Mutating a nanobody against RecX

A methionine in a loop between helices marks the site considered here on the regulatory protein RecX from Agrobacterium fabrum. The binder is a 124-residue nanobody. All structures and binding effects are model predictions, and experiments might show something different.

Target sequence: MEFDGEAQAVEPTSRMLSWARNSALYRLQQRMMTEKQLRDAIMRKAREKFEDIGPAQVKALGEFAVTFAYGIKALDDTAYAEITVRSGQRSGKSKRGLAQKLQIKGVARETATAALQETNDLVAAVIFARKRAFGPYRRVEPDEKRKAKEFSAFARNGFSFEIGAKVMAMTTEEAEDILSDAPL

Starting nanobody: EVQLVESGGGVVQPGGSLRLSCAASGFPLSFFDLYWYRQAAGIERELIASITRRGSTSYVDSVKGRFTISRDNSENTMYLQMNSLRAEDTGLYYCAALFRFRNAGSPSPTPSYWGQGTLVTVSS

Backbone model:
């Protein structure tokens, strides 16, 4: 019965564990990662690295790497979320767009919600408009096709209709006042 | 299991020398910034020497010129050479390690791992 052989293959070998630890250290040294990012990277690479590795061993290596990384204080999804949100605000990302990004990266909903609590979509939308020369930052008079394009761009980037419309109606002076008053 | 173990403490006369070792097991020291702390009776632990992953060293004024921190990544060990020892150097000496991201913010002075300590006594 193959169950006894598969039961023996449930546990990672010492070689696999040593590899997972070193791989985690290397990856975390390069950049900050979420728990999900680290787990997924280790599991994917374990399947490539070890020819006869079983699914239970792959899962155990991912969990081992995460547990090890917490033990050395190299994982902090709260810190990851706060850094991501701060950077995203400065680059004109909407609250909705940032929430989606954090979800894809595996940040827990409660952690993401807390990090997003102080975001300001009006400020972000003005930055977005400045980068794309939309609304108050246009260089040419808009026709109806251009206005529709701008509304669509705001919507695709997660801004509400109200925010997009408000920014598109601003003067350059109003937009610059908003940016100068922002605590970014 | 991840461990840091200090050794080399003992009793020495003023003006003498000691070499402390800190051996790591369960993880490679090459990824870590390393530290020596000491704790005299009734006082909080104080940082006395540090060495980065890249080998840059730093010392508090009270030990500068007398103590030398070093690392040997091939032996997974850090050292503290203590020369010209004084009575005020008496205390528990701890090694510590901090994992740092390449692009992390300001350095944290609070290490992630600590050894159990080794006692150094400087007395006549």
């Amino acid at each position: 019965m193959e169950f006894d052989g598969e039961a023996q293959a449930v546990e990672p070998t010492s070689r696999m564990l040593s590899w997972a630890r070193n791989s985690a250290l290397y990856r975390l040294q390069q950049r900050m990662m979420t728990e999900k990012q680290l787990r997924d990277a280790i599991m994917r690479k374990a399947r490539e690295k070890f020819e006869d590795i079983g699914p239970a061993q792959v899962k155990a290596l991912g969990e081992f790497a995460v547990t090890f990384a917490y033990g050395i204080k190299a994982l902090d999804d709260t810190a990851y979320a706060e850094i991501t949100v701060r950077s995203g605000q400065r680059s004109g990302k909407s609250k909705r767009g940032l929430a989606q990004k954090l979800q894809i990266k595996g940040v827990a909903r409660e952690t993401a919600t807390a990090a997003l609590q102080e975001t300001n979509d009006l400020v972000a939308a003005v930055i977005f408009a400045r980068k794309r020369a939309f609304g108050p930052y246009r260089r040419v008079e808009p026709d109806e096709k251009r206005k529709a394009k701008e509304f669509s761009a705001f919507a695709r980037n997660g801004f509400s209709f109200e925010i997009g419309a408000k920014v598109m109606a601003m003067t350059t002076e109003e937009a610059e006042d908003i940016l100068s008053d922002a605590p970014l | 299991e991840v461990q840091l173990v200090e050794s080399g403490g003992g009793v020495v006369q003023p003006g003498g020398s000691l070499r402390l070792s800190c051996a790591a097991s369960g993880f490679p020291l090459s990824f870590f910034d390393l530290y020596w702390y000491r704790q005299a009776a009734g006082i909080e632990r104080e940082l006395i020497a540090s060495i980065t992953r890249r080998g840059s060293t730093s010392y508090v004024d009270s030990v500068k010129g007398r103590f030398t921190i070093s690392r040997d990544n091939s032996e997974n060990t850090m050292y503290l050479q203590m020369n010209s020892l004084r009575a005020e150097d008496t205390g528990l000496y701890y090694c510590a390690a901090l994992f740092r991201f390449r692009n992390a913010g300001s350095p944290s002075p609070t290490p992630s791992y600590w050894g159990q300590g080794t006692l150094v006594t400087v007395s006549s």

Numbering is sequential along each chain, with no antibody scheme. Every mutation is in the binder, and each design is built on and compared with the reference, the best design so far.

Pro28→Asn + Ser112→Glu is predicted to bind worse than the starting nanobody. It replaces a rigid CDR1 residue with a polar one and adds a negative charge to CDR3. Neither version is placed reliably on RecX, so contacts cannot explain the result.

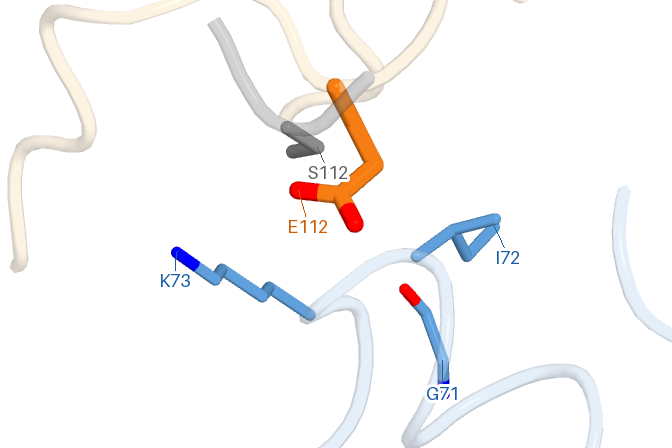
Ser112→Glu with target Gly71, Ile72 and Lys73, showing the old side chain in gray, the new one in orange and target residues in blue. Dashes in these pictures mark polar contacts in a single prediction; the text follows the consensus of the predictions, so the two can differ.

Phe99→Ile + Arg102→Gln gives a predicted loss. CDR3 gives up an aromatic ring and a positive charge, but with the binding geometry uncertain before and after, the cause stays open.

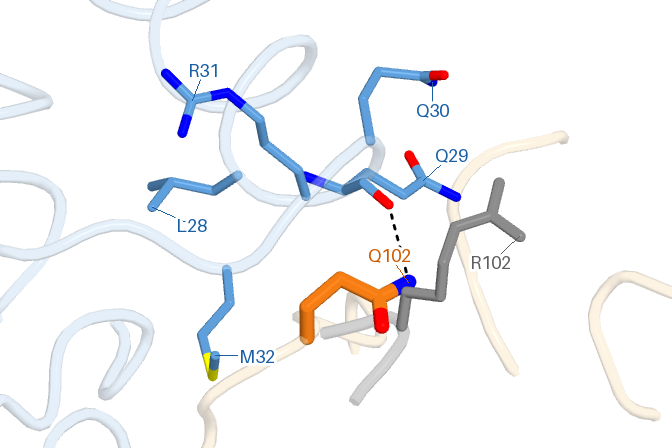
Arg102→Gln with target Leu28 through Met32, the old binder laid onto the new pose.

With Pro28→Gln + Phe31→Leu, predicted affinity decreases. CDR1 loses a backbone constraint and an aromatic face together, and there is no dependable pose to show which matters.

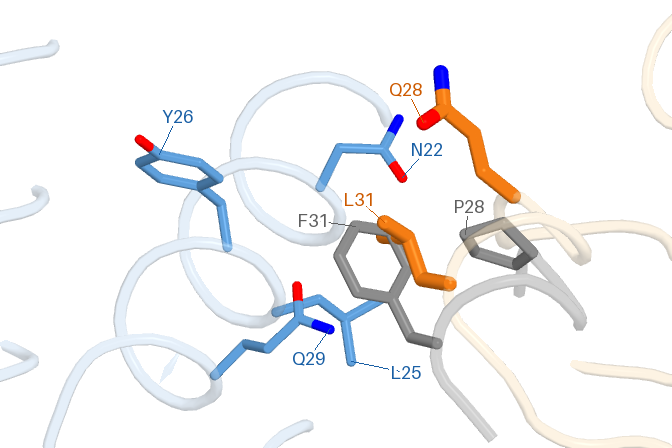
Phe31→Leu and Pro28→Gln with target Asn22, Leu25, Tyr26 and Gln29.

Phe31→Leu + Thr110→Lys + Ser112→Thr leaves predicted binding about the same. The placement is still unresolved, and the mutations could be individually neutral or could offset one another. None is kept.

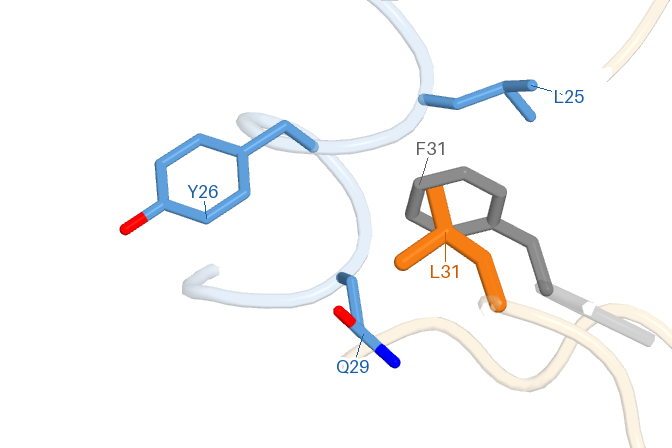
Phe31→Leu with target Leu25, Tyr26 and Gln29.

Phe31→Leu + Phe32→Ser + Arg102→Ile is a poorer predicted binder. Removing two neighbouring rings from CDR1 may take away useful nonpolar surface, although no trustworthy contacts are available to check this. The starting nanobody remains the reference.

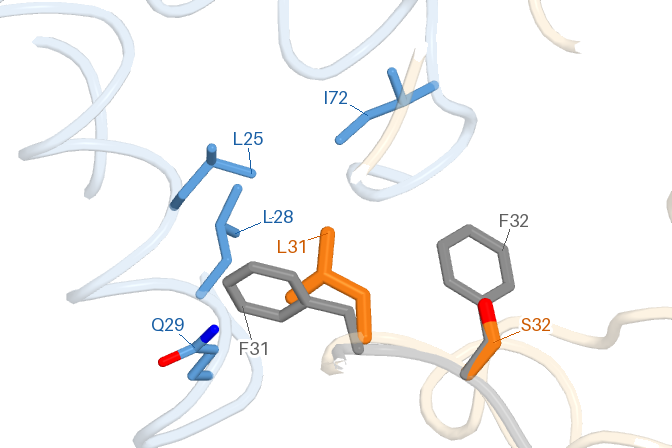
Phe31→Leu and Phe32→Ser with target Leu25, Leu28, Gln29 and Ile72, the old binder laid onto the new pose.

Phe101→Gln + Ser112→Thr gives a predicted gain. The nanobody now takes a defined position, with both new CDR3 residues on the target. Gln101 hydrogen-bonds to the backbone of target Leu28, which a phenylalanine side chain cannot do. Thr112, a methyl group larger than serine, rests against target Ile72. The threonine brought no gain in an earlier combination, which hints at a role for the glutamine, but neither is tested alone. This design becomes the reference.

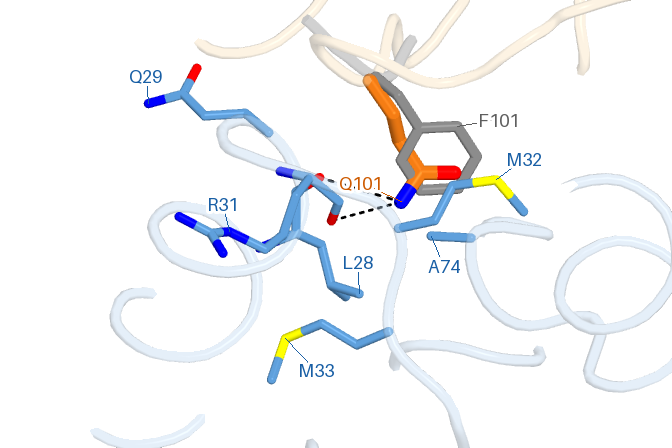
Phe101→Gln with target Leu28, Gln29, Arg31, Met32 and Ala74.

With Phe27→Met + Phe99→Tyr, predicted affinity is essentially unchanged. In CDR1, Phe27 has no steady contact, and methionine only grazes target Arg21. Tyr99 keeps the phenylalanine's contacts with target Leu25, Leu28, Gln29, Ile72 and Ala74, and adds hydrogen bonds to the backbone of Leu25 and Gln29. Meanwhile target Gln29 gains a bond to the backbone of binder Phe31, but loses its packing with that residue and its bond to binder Arg53. These exchanges may cancel out, and the reference stands.

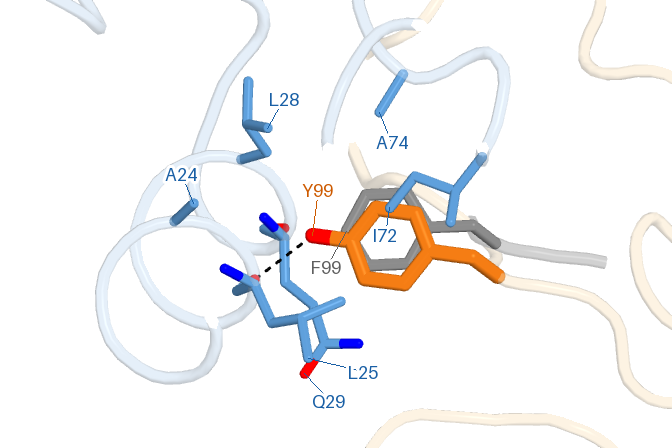
Phe99→Tyr with target Leu25, Leu28, Gln29, Ile72 and Ala74.

Ala104→Trp + Pro109→Met + Tyr113→Thr, all in CDR3, is predicted to bind better. Where alanine hardly reaches target Met32, tryptophan spreads across Met32, Asp76, Ala79 and Ile83. Position 109 makes no lasting contact in either form. Position 113 trades packing against target Ile72 for a faint touch on Gly71, and framework Val2 now meets target Phe68. A broad indole ring covering a mostly nonpolar patch is a plausible explanation, though its share is not isolated. All three mutations are carried forward.

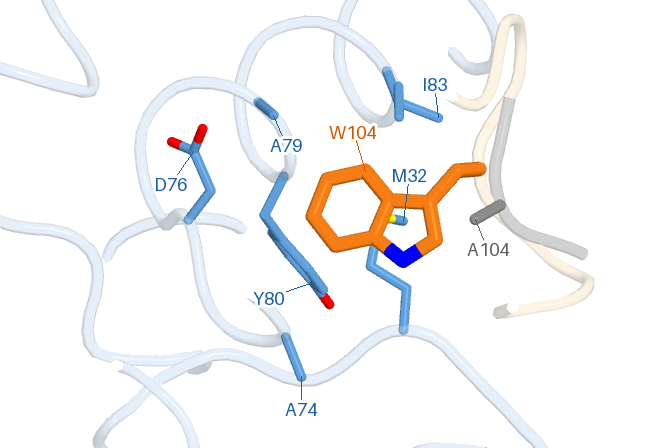
Ala104→Trp with target Met32, Asp76, Ala79, Tyr80 and Ile83.

With Arg100→Leu + Gly105→Pro, predicted affinity increases. Arg100 only brushes target Gln29, and leucine has no steady partner. Pro105 sits against target Ile83, which glycine scarcely reaches. Nearby in CDR3, Asn103 gains a hydrogen bond to the backbone of target Gln29, and Trp104 extends to target Tyr80. Proline may stiffen the loop in a useful shape, but removing the arginine's charge could also contribute. The pair joins the reference.

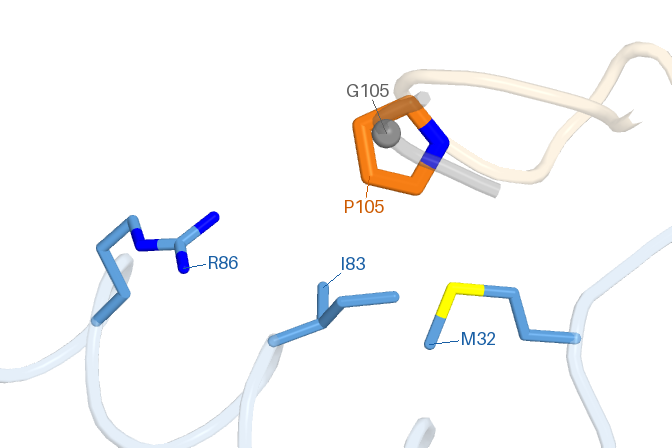
Gly105→Pro with target Met32, Ile83 and Arg86.

Phe31→Leu + Trp104→Ala produces a large predicted loss. Phe31 lies across target Leu25, Tyr26 and Gln29, whereas leucine retains only Leu25. Alanine gives up the tryptophan's hold on target Ala79, Tyr80 and Ile83 and just skims Met32. Binder Gly26 and Pro28 also release target Arg21, and binder Phe32 leaves Leu25. New hydrogen bonds from binder Gln101 and Arg102 to the target backbone apparently cannot make up for thinner packing in both loops.

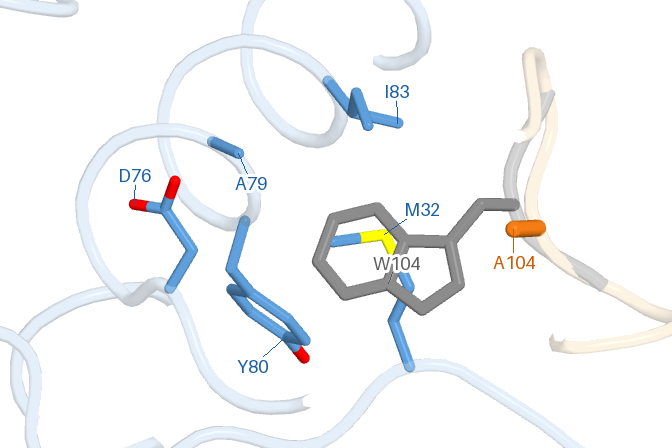
Trp104→Ala with target Met32, Asp76, Ala79, Tyr80 and Ile83.

Pro28→Ile + Phe31→Leu + Trp104→Ala is predicted to bind far worse. The same two rings are removed, along with the proline that lies against target Arg21 and Leu25, and the nanobody no longer has a reliable placement. Since the other two mutations already cause a large predicted loss, this says little about isoleucine itself.

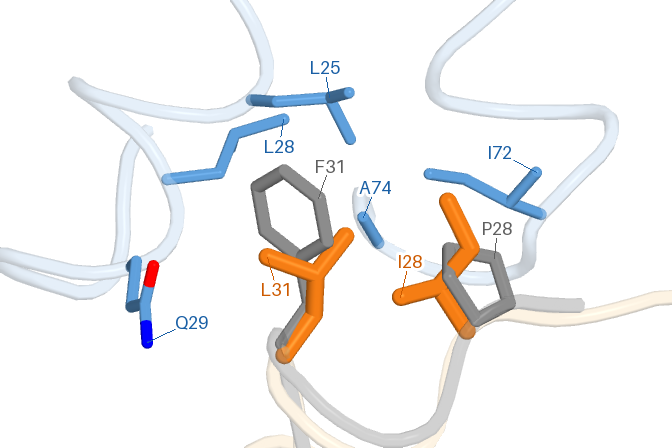
Phe31→Leu and Pro28→Ile with target Leu25, Leu28, Gln29 and Ile72, the old binder laid onto the new pose.

Phe31→Tyr + Trp104→Ala is a poorer predicted binder. Tyrosine preserves the contacts with target Leu25, Tyr26 and Gln29, while alanine keeps only Met32. Binder Asn103 loses its bonds to the backbone of target Gln29 and Gln30, and binder Arg102 engages those residues instead. The predicted loss is smaller than with Phe31→Leu + Trp104→Ala. Those two designs differ only at position 31, suggesting that an aromatic ring suits this helix face better than leucine does.

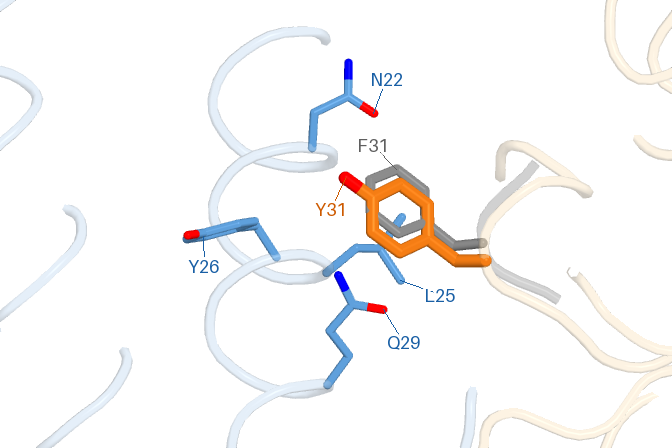
Phe31→Tyr with target Asn22, Leu25, Tyr26 and Gln29.

With Gln101→Leu + Trp104→Ala + Thr112→Ser, predicted affinity decreases sharply. In the current reference, Gln101 hydrogen-bonds to the backbone of target Ala74. Leucine touches target Met32 and Ala74, but its side chain cannot form that bond. Ala104 makes only glancing contacts, while Ser112 keeps the threonine's bond to the backbone of target Ile72. Binder Pro28, Phe31 and Asn103 also lose contacts. Losing a polar anchor may compound the cost of removing the tryptophan.

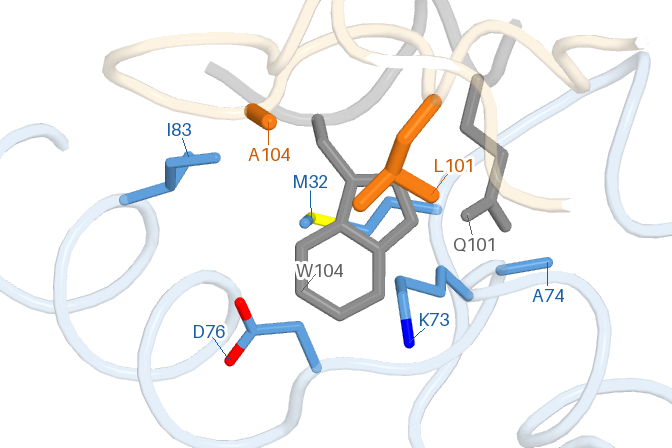
Trp104→Ala and Gln101→Leu with target Met32, Ala74, Asp76 and Ile83, the old binder laid onto the new pose.

Phe31→Leu + Phe99→Met + Pro105→Lys is a far poorer predicted binder. In the reference, Phe99 bridges target Leu25, Leu28 and Gln29 on one side and Ile72 and Ala74 on the other. Flexible methionine may fill that space less well, lysine puts a charge where proline meets target Ile83, and the Phe31 ring is gone too. The pose becomes uncertain even with Trp104 present, so these remain inferences from the old contacts.

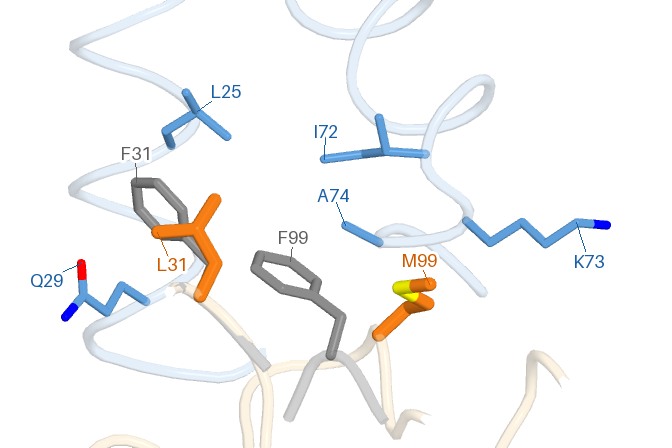
Phe99→Met and Phe31→Leu with target Leu25, Gln29, Ile72 and Ala74, the old binder laid onto the new pose.

Leu29→Ile + Gln101→Asn + Trp104→Ala gives a predicted loss. Binder position 29, in CDR1, has no steady contact either way. The shorter Asn101 bonds to the backbone of target Leu28 and Arg31 instead of Ala74. Ala104 hardly reaches target Met32, and binder Asn103 loses contacts with target Gln29 and Arg31. The loss is milder than in the Leu101 design, consistent with an amide being useful here, although the accompanying mutations differ.

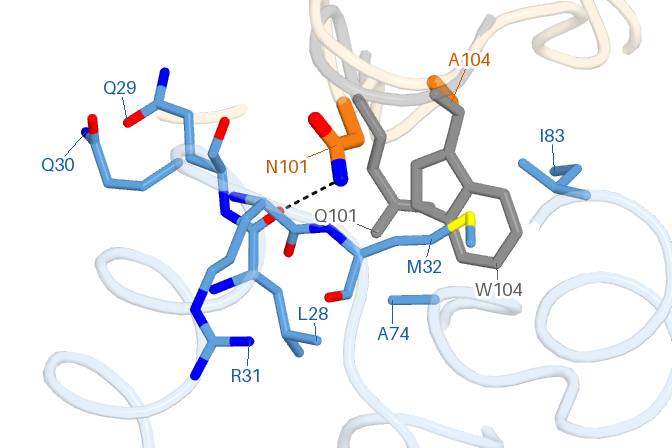
Gln101→Asn and Trp104→Ala with target Leu28, Arg31, Met32, Ala74 and Ile83.

Arg53→Ser + Gln101→Asn is predicted to bind slightly worse. In CDR2, serine drops the arginine's hydrogen bond to target Gln29. Asn101 again finds target backbone, this time at Lys73 in place of Ala74. The small cost suggests that neither original bond is essential.

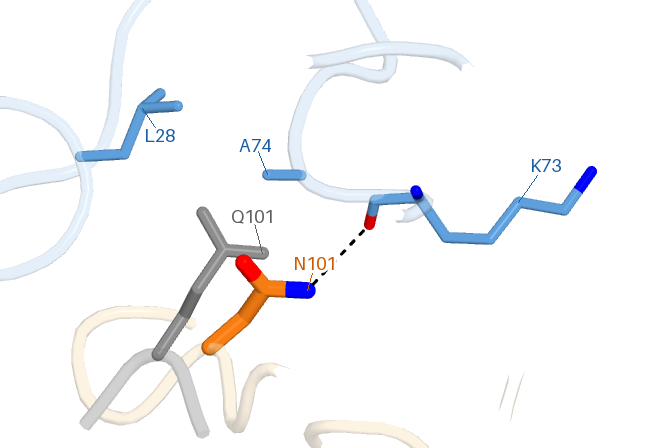
Gln101→Asn with target Leu28, Lys73 and Ala74.

Arg53→Asn + Phe99→Asn brings a large predicted loss. The arginine that bonds to target Gln29 and the ring between target Leu25 and Ile72 are both gone, and no dependable pose remains. Replacing Arg53 costs little in the preceding design, so the likelier cause is a small polar residue at the largely hydrophobic site of Phe99.

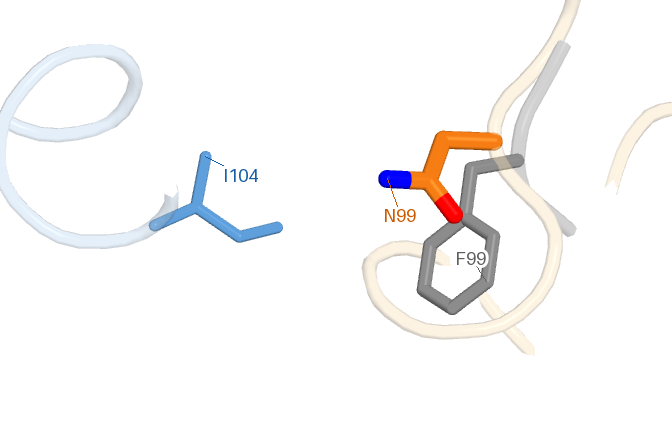
Phe99→Asn with target Ile104, the old binder laid onto the new pose.

The best design overall carries Arg100→Leu + Phe101→Gln + Ala104→Trp + Gly105→Pro + Pro109→Met + Ser112→Thr + Tyr113→Thr, all in CDR3. It is predicted to bind far better than the start, with a confidently modelled interface.

Final sequence: EVQLVESGGGVVQPGGSLRLSCAASGFPLSFFDLYWYRQAAGIERELIASITRRGSTSYVDSVKGRFTISRDNSENTMYLQMNSLRAEDTGLYYCAALFLQRNWPSPSMTPTTWGQGTLVTVSS

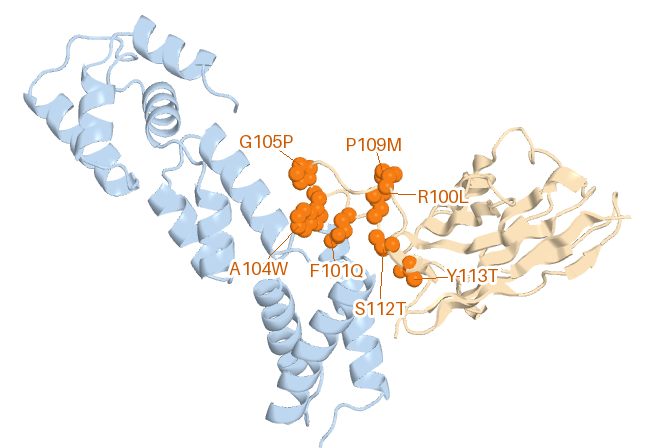
The whole final complex, with RecX in pale blue, the nanobody in pale orange and side chains that differ from the start as orange spheres.

The predictions favor a binder that covers three largely nonpolar areas with aromatic side chains. Phe99 spans the space between target Leu25 and Ile72. A ring at binder position 31 lies along target Leu25, Tyr26 and Gln29, supported by binder Pro28 and Phe32. Trp104 covers target Met32, Ala79, Tyr80 and Ile83, with binder Pro105 beside it. Tyrosine makes similar contacts at 31 and 99, without evidence of an advantage.

Around these rings, the predictions favor neutral polar side chains that hydrogen-bond to the target backbone: an amide at 101, asparagine at 103 and a hydroxyl at 112. Binder Arg53 appears less important. The changes to avoid, judging from mutations made in combination, are alanine at 104, a nonaromatic residue at 99, leucine at 31 once the pose is established, and a hydrophobic side chain in place of the amide at 101.